Design review of a nanobody against a Bacteroidales glycosyltransferase family 4 protein

The target sequence, possibly a single domain of the protein, is: AGYLDANKGYRDLLKSFACISNKYEQWKLVFAGKGEIDEGKKLAEVLNIGGKVKFIGWITGEQKNEVFSKASALCLPSYAEGFPMVVLEAWAYGLPVICTPVGGLPDVIRDGENCLVFHPGNIEELSIALERIMADTSLRLNLSKNAIYLSKTRFEPRVICNELKFVYEHILG

The starting nanobody, numbered sequentially along the chain, is: QVQLVESGGGLVQVGGSLRLSCVVSGSILSKYVMGWYRQAPGKRREMVADIYTPDLIYYAGSVKGRFTISRDNAKKTSYLQMNNVKPEDTGVYYCRLINNGLYWGQGTQVTVSS

Co-folded model of the target and the binder:
């Protein structure tokens, strides 16, 4: 969940999905969050994917659990991030993640192992990553297994709290 | 078989202007998205401008206010008007089409000289 704005890269995701969506008709793109919903719908129509894209607004609690439980992957195409909690949440649900190497993510992501990586704004790289997820069931399963492993080990709540405390103490001195 | 052909590249002096054109041939859906990308020596290809409709246009921050993207749907042509060019605008400019797939032109060289 989050805002639909340029820093979240939703336009890049719409463009990338439009490049491959006809080859993978069973796949849909769901946006959860506030922001430029009306503009996003216009872009989806012009890109000829309006019937495959859904904007469901801001979600919390049980709504978020239901969406994540039904999802096949998470894509975070951001140009800038702090430490994106949505990636940790997706990993806890065993979701394969496609993301950009921004903010705190470079410390924990390993392309091909626990996520697929593309550079911000790179439509071609994102389209390739999307297609790999859609076409390669073995890849999805491996990414899911590694996501769950990371969620239960490195990003278990107690471990996360200790790591954040260490970083905070280091920065503040 | 969709093809994109860029033209209009060349040598231009700092502060000058240049107009690039991209003609789409082949059968495409009536709704399509055109864009211009560029690649400077030693750098990654980057977005310059996207035009979804005449009223829905996005520019890279580095060119906003200096470059204008437009298109003529009847001619299936996109234009990039480059004004007040700078040395950092030097590179290969690629036209890109999104219309049931991703299509690139072969590129046209723009060189800005002092």
């Amino acid at each position: 969940a989050g805002y639909l704005d340029a820093n979240k890269g939703y336009r890049d995701l719409l463009k990338s999905f439009a490049c491959i969506s006809n080859k993978y008709e069973q796949w849909k793109l769901v946006f959860a969050g506030k922001g430029e919903i009306d503009e996003g719908k216009k872009l989806a129509e012009v890109l000829n994917i309006g019937g495959k894209v859904k904007f469901i607004g801001w979600i919390t609690g049980e709504q978020k659990n239901e969406v994540f439980s039904k999802a096949s992957a998470l894509c975070l195409p951001s140009y800038a991030e702090g430490f994106p909690m949505v990636v940790l949440e997706a990993w806890a649900y065993g979701l394969p993640v496609i993301c950009t190497p921004v903010g705190g993510l470079p410390d924990v992501i390993r392309d091909g192992e626990n996520c697929l990586v593309f550079h911000p704004g790179n439509i071609e790289e994102l389209s390739i990553a999307l297609e790999r997820i859609m076409a390669d069931t073995s890849l999805r399963l491996n990414l899911s297994k590694n996501a769950i492993y990371l969620s239960k080990t490195r990003f278990e709540p107690r471990v996360i709290c200790n790591e954040l405390k260490f970083v905070y103490e280091h920065i503040l001195g | 078989q969709v093809q994109l052909v860029e033209s209009g590249g060349g040598l231009v002096q700092v502060g000058g202007s240049l107009r690039l054109s991209c003609v789409v041939s082949g059968s495409i859906l009536s709704k399509y998205v055109m864009g211009w990308y560029r690649q400077a020596p030693g750098k990654r290809r980057e977005m310059v401008a996207d035009i979804y409709t005449p009223d829905l246009i996005y520019y890279a921050g580095s060119v906003k206010g200096r470059f204008t993207i437009s298109r003529d749907n009847a001619k299936k042509t996109s234009y990039l008007q480059m004004n007040n060019v700078k040395p950092e605008d030097t590179g290969v400019y690629y036209c890109r089409l999104i219309n049931n797939g991703l299509y690139w032109g072969q590129g046209t060289q723009v060189t800005v000289s002092s």

All structures and effects on binding described here are computed predictions, not laboratory measurements.

The first step changes the binder by Y58→E/N100→I. In CDR2, Y58 lies against target R11, E39 and L43 and hydrogen bonds to E39, while N100 in CDR3 touches and hydrogen bonds to target N22. In this variant, the binder's predicted hold on the target is essentially unchanged. E58 forms a salt bridge with R11, I100 only grazes N22, and binder Y52 gives up its contact with target L47 for a hydrogen bond to target K15. The new polar contacts may offset the lost packing. The starting sequence remains the working design.

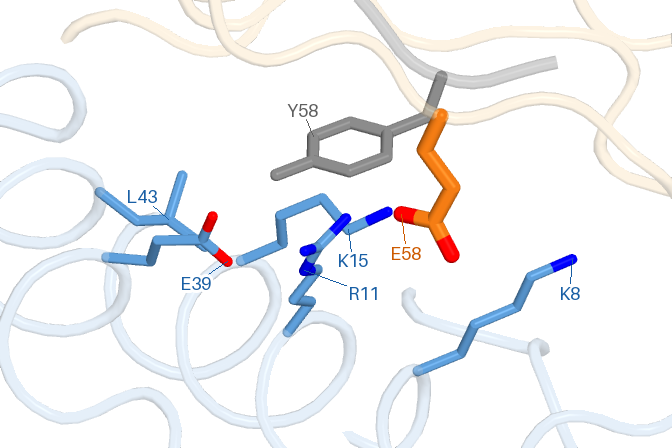
Y58→E near target R11, E39 and L43, with the old side chain in gray, the new one in orange and target residues in blue. Dashes in these pictures mark polar contacts in a single prediction; the text follows the consensus of the predictions, so the two can differ.

Next comes N100→L/L102→I, both in CDR3. N100 has its hydrogen bond to target N22, and L102 rests on target C19 and E124. The pair renders the binder far less potent at binding the target, as modelled. No reliable pose emerges, so there are no new contacts to read. Leucine cannot keep the hydrogen bond and isoleucine branches closer to the backbone, but neither change can be singled out. Both are dropped.

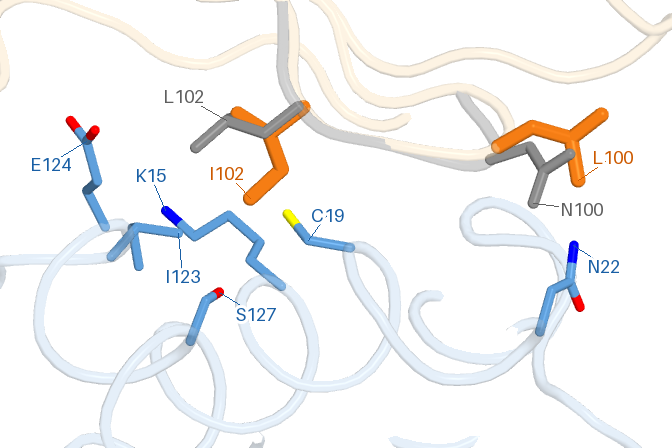
N100→L/L102→I laid onto the earlier design's pose, near target C19, N22, I123 and E124.

The following step is Y32→F/I98→V. Y32 in CDR1 just brushes target V46, whereas I98 in CDR3 sits against target K15, C19 and L47. The variant is set against the working design, and its predicted binding is far inferior. It has no dependable placement on the target. Shortening I98 may leave a gap in a largely nonpolar contact, although the lost hydroxyl at 32 could also matter. Neither change is kept.

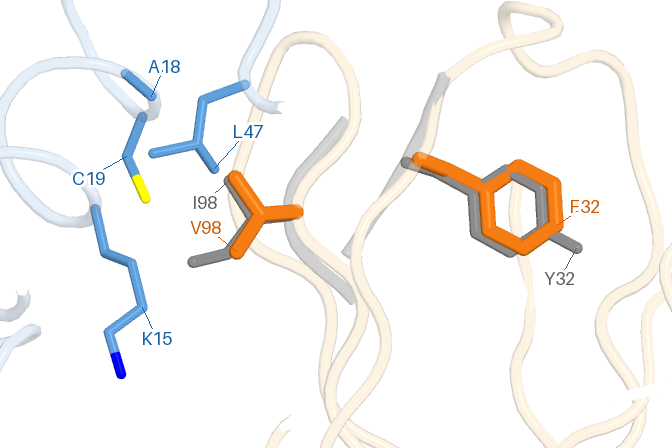
Y32→F/I98→V, with target K15, A18, C19 and L47.

D50→N/L56→D alters CDR2, where D50 forms a salt bridge with target K15 and L56 leans on target E39 and L43. With these changes, the modelled complex seems much more loosely bound. The pose is too uncertain to interpret, but chemistry offers possible reasons: N50 has no charge to pair with K15, and D56 would put an acid beside E39 and the nonpolar L43. The working design stays as it is.

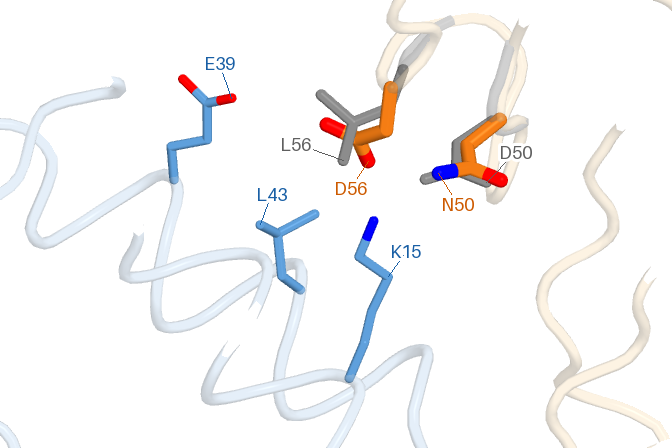
D50→N/L56→D laid onto the earlier design's pose, beside target K15, E39 and L43.

Y52→L/Y58→H replaces both of CDR2's interface tyrosines. Y52 covers L43, V46 and L47 on a target helix, and Y58 meets target R11, E39 and L43. In this variant, the binder's hold on the target is predicted to be much weaker. No convincing complex forms in the prediction. Smaller side chains plausibly cover this helix less well, though the step cannot apportion the loss. Both tyrosines stay.

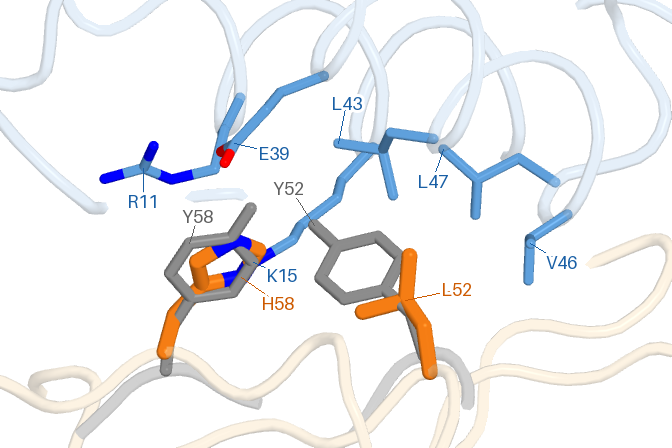
Y52→L/Y58→H, with target R11, E39, L43, V46 and L47.

The next pair is Y32→I/T53→L, in CDR1 and CDR2. Each original residue makes only glancing contact with target V46. The changes are expected to leave the binder far less potent against the target. There is no trustworthy pose, and such slight original contacts do not explain the loss. These residues may help shape their loops. The pair is discarded.

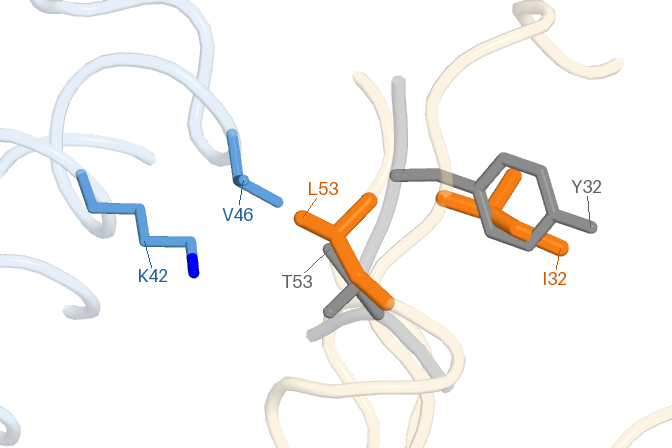
Y32→I/T53→L, near target K42 and V46.

K31→N/N100→G follows. K31 in CDR1 forms a salt bridge with target E45, hydrogen bonds to that residue's backbone, and touches target N48, to which its own backbone also bonds. N100 still bonds to target N22. Set against the working design, the variant shows superior predicted binding. N31 keeps just the backbone bond to N48, G100 lightly touches target A18, C19 and N22, and binder framework residue R44 gains a hydrogen bond to target H119. Since more contacts disappear than appear, they hardly account for the gain. Glycine may let CDR3 settle more comfortably, but its effect is not isolated. This variant becomes the working design.

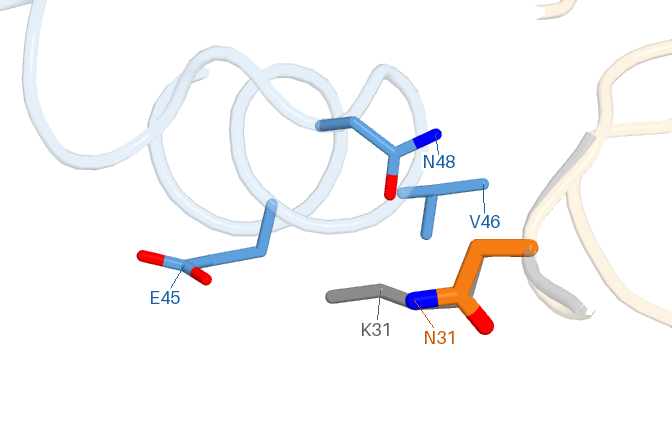
K31→N, with target E45, V46 and N48.

The next step is N31→K/L102→I. N31 bonds through its backbone to target N48, and L102 is the CDR3 residue that lay on target C19 and E124 at the start. With this pair, the complex seems far more loosely bound in the prediction. No pose can be trusted. Lysine at 31 was compatible with the starting pose, which suggests difficulty with I102 in these surroundings or with the combination. The working design keeps N31 and L102.

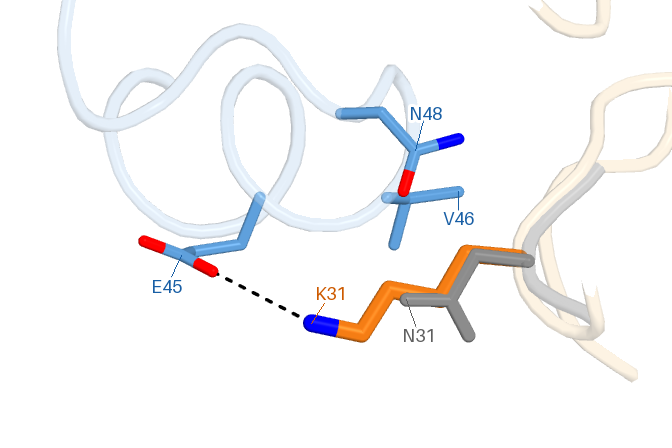
N31→K, with target E45, V46 and N48.

L56→I/Y58→H returns to CDR2. L56 now contacts target E39, K42 and L43, and Y58 retains its packing on target R11, E39 and L43 and its bond to E39. The variant's computed hold on the target is about the same. I56 only skims E39 and L43, while H58 lies against R11 and L43 without the hydrogen bond. That bond therefore appears dispensable, and Y52→L becomes the likelier cause of the earlier loss with Y52→L/Y58→H. Nothing is carried forward.

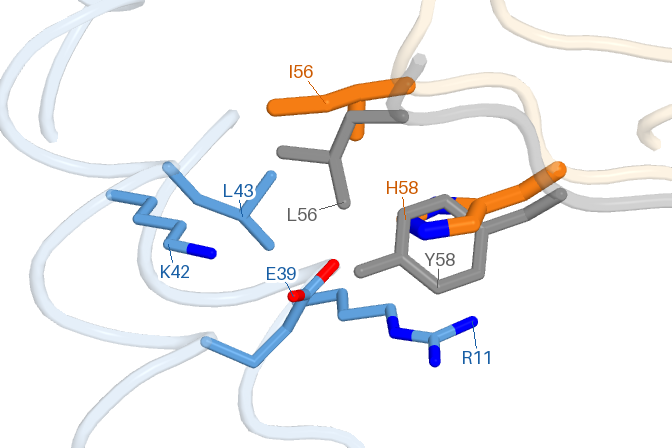
L56→I/Y58→H, with target R11, E39, K42 and L43.

In Y58→H/I98→R, the tyrosine again starts out against target R11, E39 and L43, and I98 against target K15 and C19. The pair renders the binder much less potent in predicted binding. It yields no credible pose. Because H58 was tolerated in the preceding step, suspicion falls on R98, which would bring a long, positive side chain into a largely nonpolar site next to K15. Both changes are set aside.

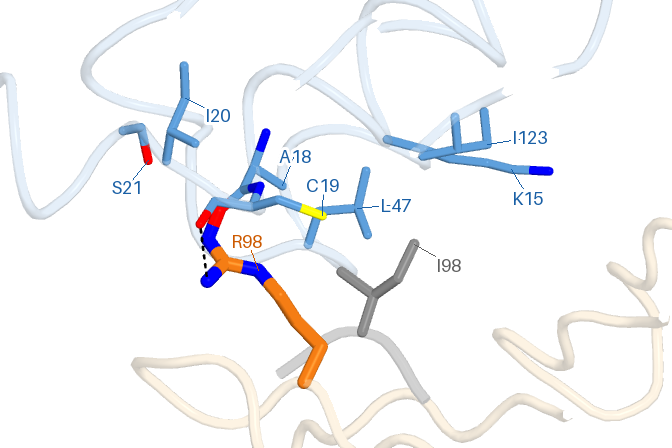
I98→R, among target K15, A18, C19, L47 and I123.

R96→N/L102→I acts on CDR3. R96 holds a positive charge close to the target's positive K15, and L102 is still the original residue by target C19. Compared with the working design, the variant's modelled binding is superior. N96 lightly touches target I123, I102 packs against C19 and I123, and binder framework residue Y37 gains a hydrogen bond to K15. Binder N31 loses its backbone bond to target N48, and I98 loses contact with K15. Relief of charge repulsion is a plausible reason for the gain, especially as both earlier, unfavorable I102 variants retained R96. Both changes enter the working design.

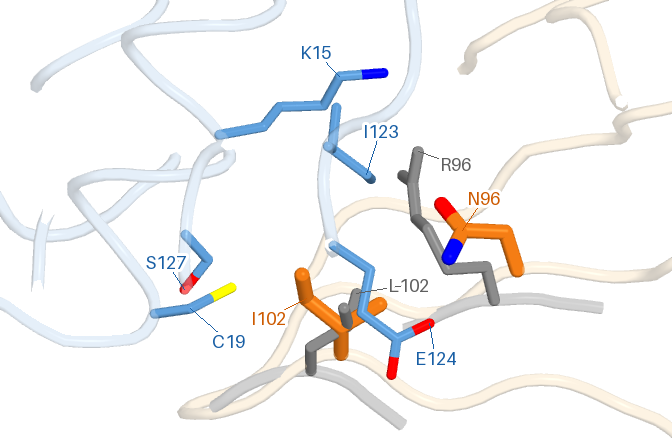
R96→N/L102→I, with target K15, C19, I123 and E124.

Then comes N31→T/Y52→D. N31 at this point touches and hydrogen bonds to target N48, while Y52 spans target K15, L43, V46 and L47. With these changes, the predicted complex seems much more loosely bound. T31 bonds to N48 and the backbone of V46, but D52 reaches only L43. Binder Y58 loses its bond to target E39 and its packing on L43, and binder Y37 loses its bond to K15. A new salt bridge from binder D50 to target R11 and renewed contact between I98 and K15 do not compensate. The likeliest cause is the exchange of a broad ring for a small acid over a hydrophobic patch. The working design is retained.

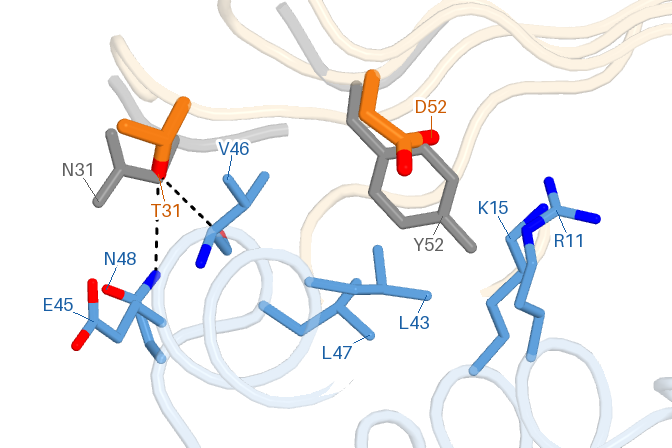
N31→T/Y52→D, with target K15, L43, V46, L47 and N48.

I28→L/I98→F pairs a CDR1 residue that has no consistent target contact with I98, which now rests on target C19. In this variant, the binder's hold on the target is computed to be weaker. L28 likewise makes no steady contact. F98 reaches target A18, C19 and L47, but binder V33 loses its contact with L47, so the larger ring may be crowding its neighbor away. Neither change is adopted.

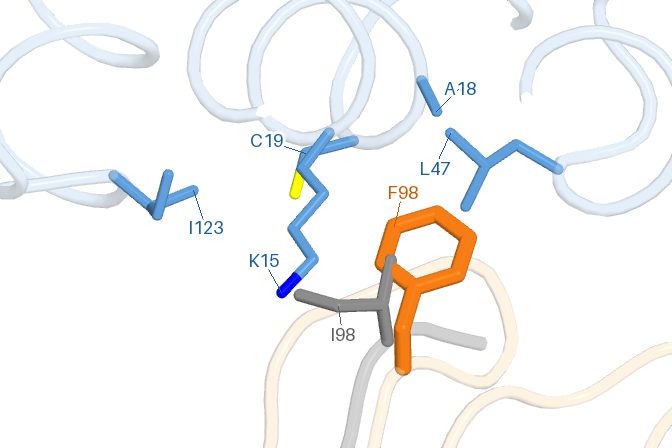
I98→F, with target K15, A18, C19 and L47.

The next step is N31→K/P54→E. N31 contacts target N48, and P54 in CDR2 has no lasting contact with the target. The pair is predicted to make the binder more potent. K31 regains the salt bridge and hydrogen bond to target E45 and the backbone bond to N48, and it lies against E45, V46 and N48. Binder I98 again meets target K15, and framework W104 gains contact with target E124. E54 makes no steady contact, though it could affect loop shape or overall charge. The restored contacts may explain the gain, but K31 was unfavorable with I102 while R96 and P54 were present, so its value seems to depend on context. Both changes are kept.

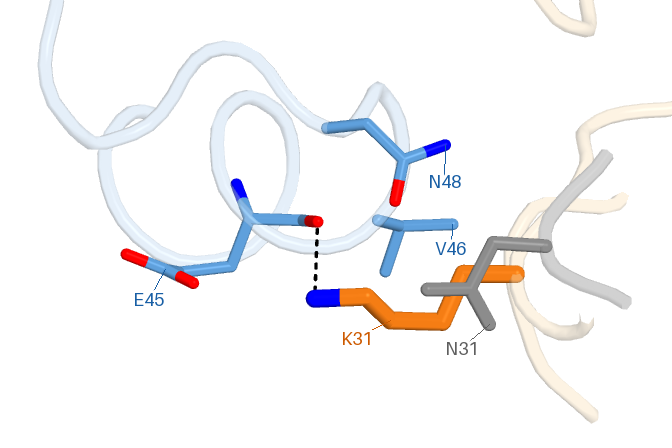
N31→K, with target E45, V46 and N48.

L56→N/G100→A changes the CDR2 leucine lying on target E39, K42 and L43, and the CDR3 glycine that skims target A18 and C19. Set against the working design, its predicted binding is far inferior. The binder has no reliable placement. Asparagine may weaken the nonpolar packing at 56, as suspected for aspartate. Alanine could restrict the loop, although larger residues at 100 have been tolerated in other backgrounds. Neither is kept.

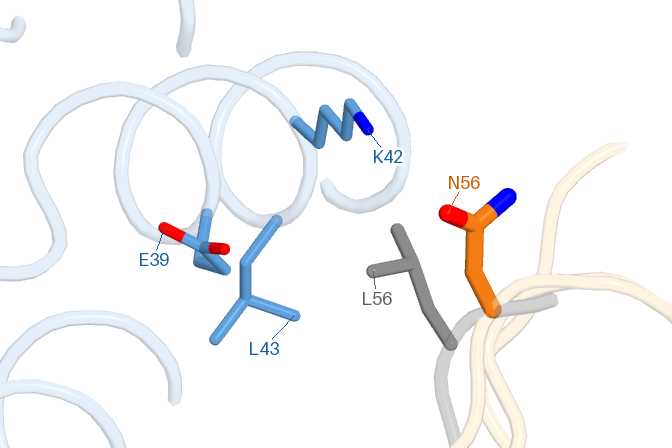
L56→N, with target E39, K42 and L43.

The best design overall is thus the one produced by N31→K/P54→E. It differs from the start by P54→E/R96→N/N100→G/L102→I and is predicted to bind far better, with moderate confidence in the interface.

Its sequence is: QVQLVESGGGLVQVGGSLRLSCVVSGSILSKYVMGWYRQAPGKRREMVADIYTEDLIYYAGSVKGRFTISRDNAKKTSYLQMNNVKPEDTGVYYCNLINGGIYWGQGTQVTVSS

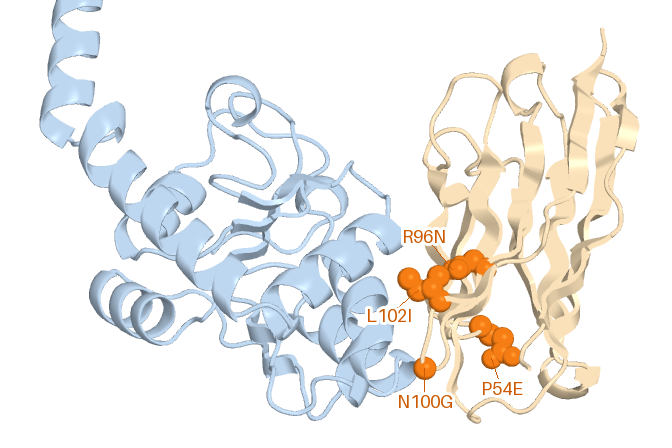
The whole final complex, with the target in pale blue, the binder in pale orange and side chains that differ from the start as orange spheres.

For this target, the predictions favor nonpolar cover over the helical patch of L43, V46 and L47. On the binder, that means the ring of Y52, with V33 beside L47, a leucine or isoleucine at 56, and preferably a ring at 58, although glutamate there comes out about even. Target C19 and I123 suit medium-sized aliphatic side chains, with I98 on C19 and I102, accompanied by N96, on both. Around target K15, the favored arrangement is an acid at binder position 50, a hydrogen bond from Y37 and a neutral residue at 96. At the edges, binder K31 pairs with target E45 and N48, while framework R44 and W104 engage target H119 and E124. G100 and E54 belong to improved variants, though their individual contributions are unresolved.

The predictions argue against positive charge near target K15, small polar or acidic residues at binder positions 52 and 56, and shrinking or enlarging I98. They also suggest caution with Y32 and T53, despite their slight contacts. Because every step pairs its changes, these preferences are inferences, best trusted in the combinations in which they appear.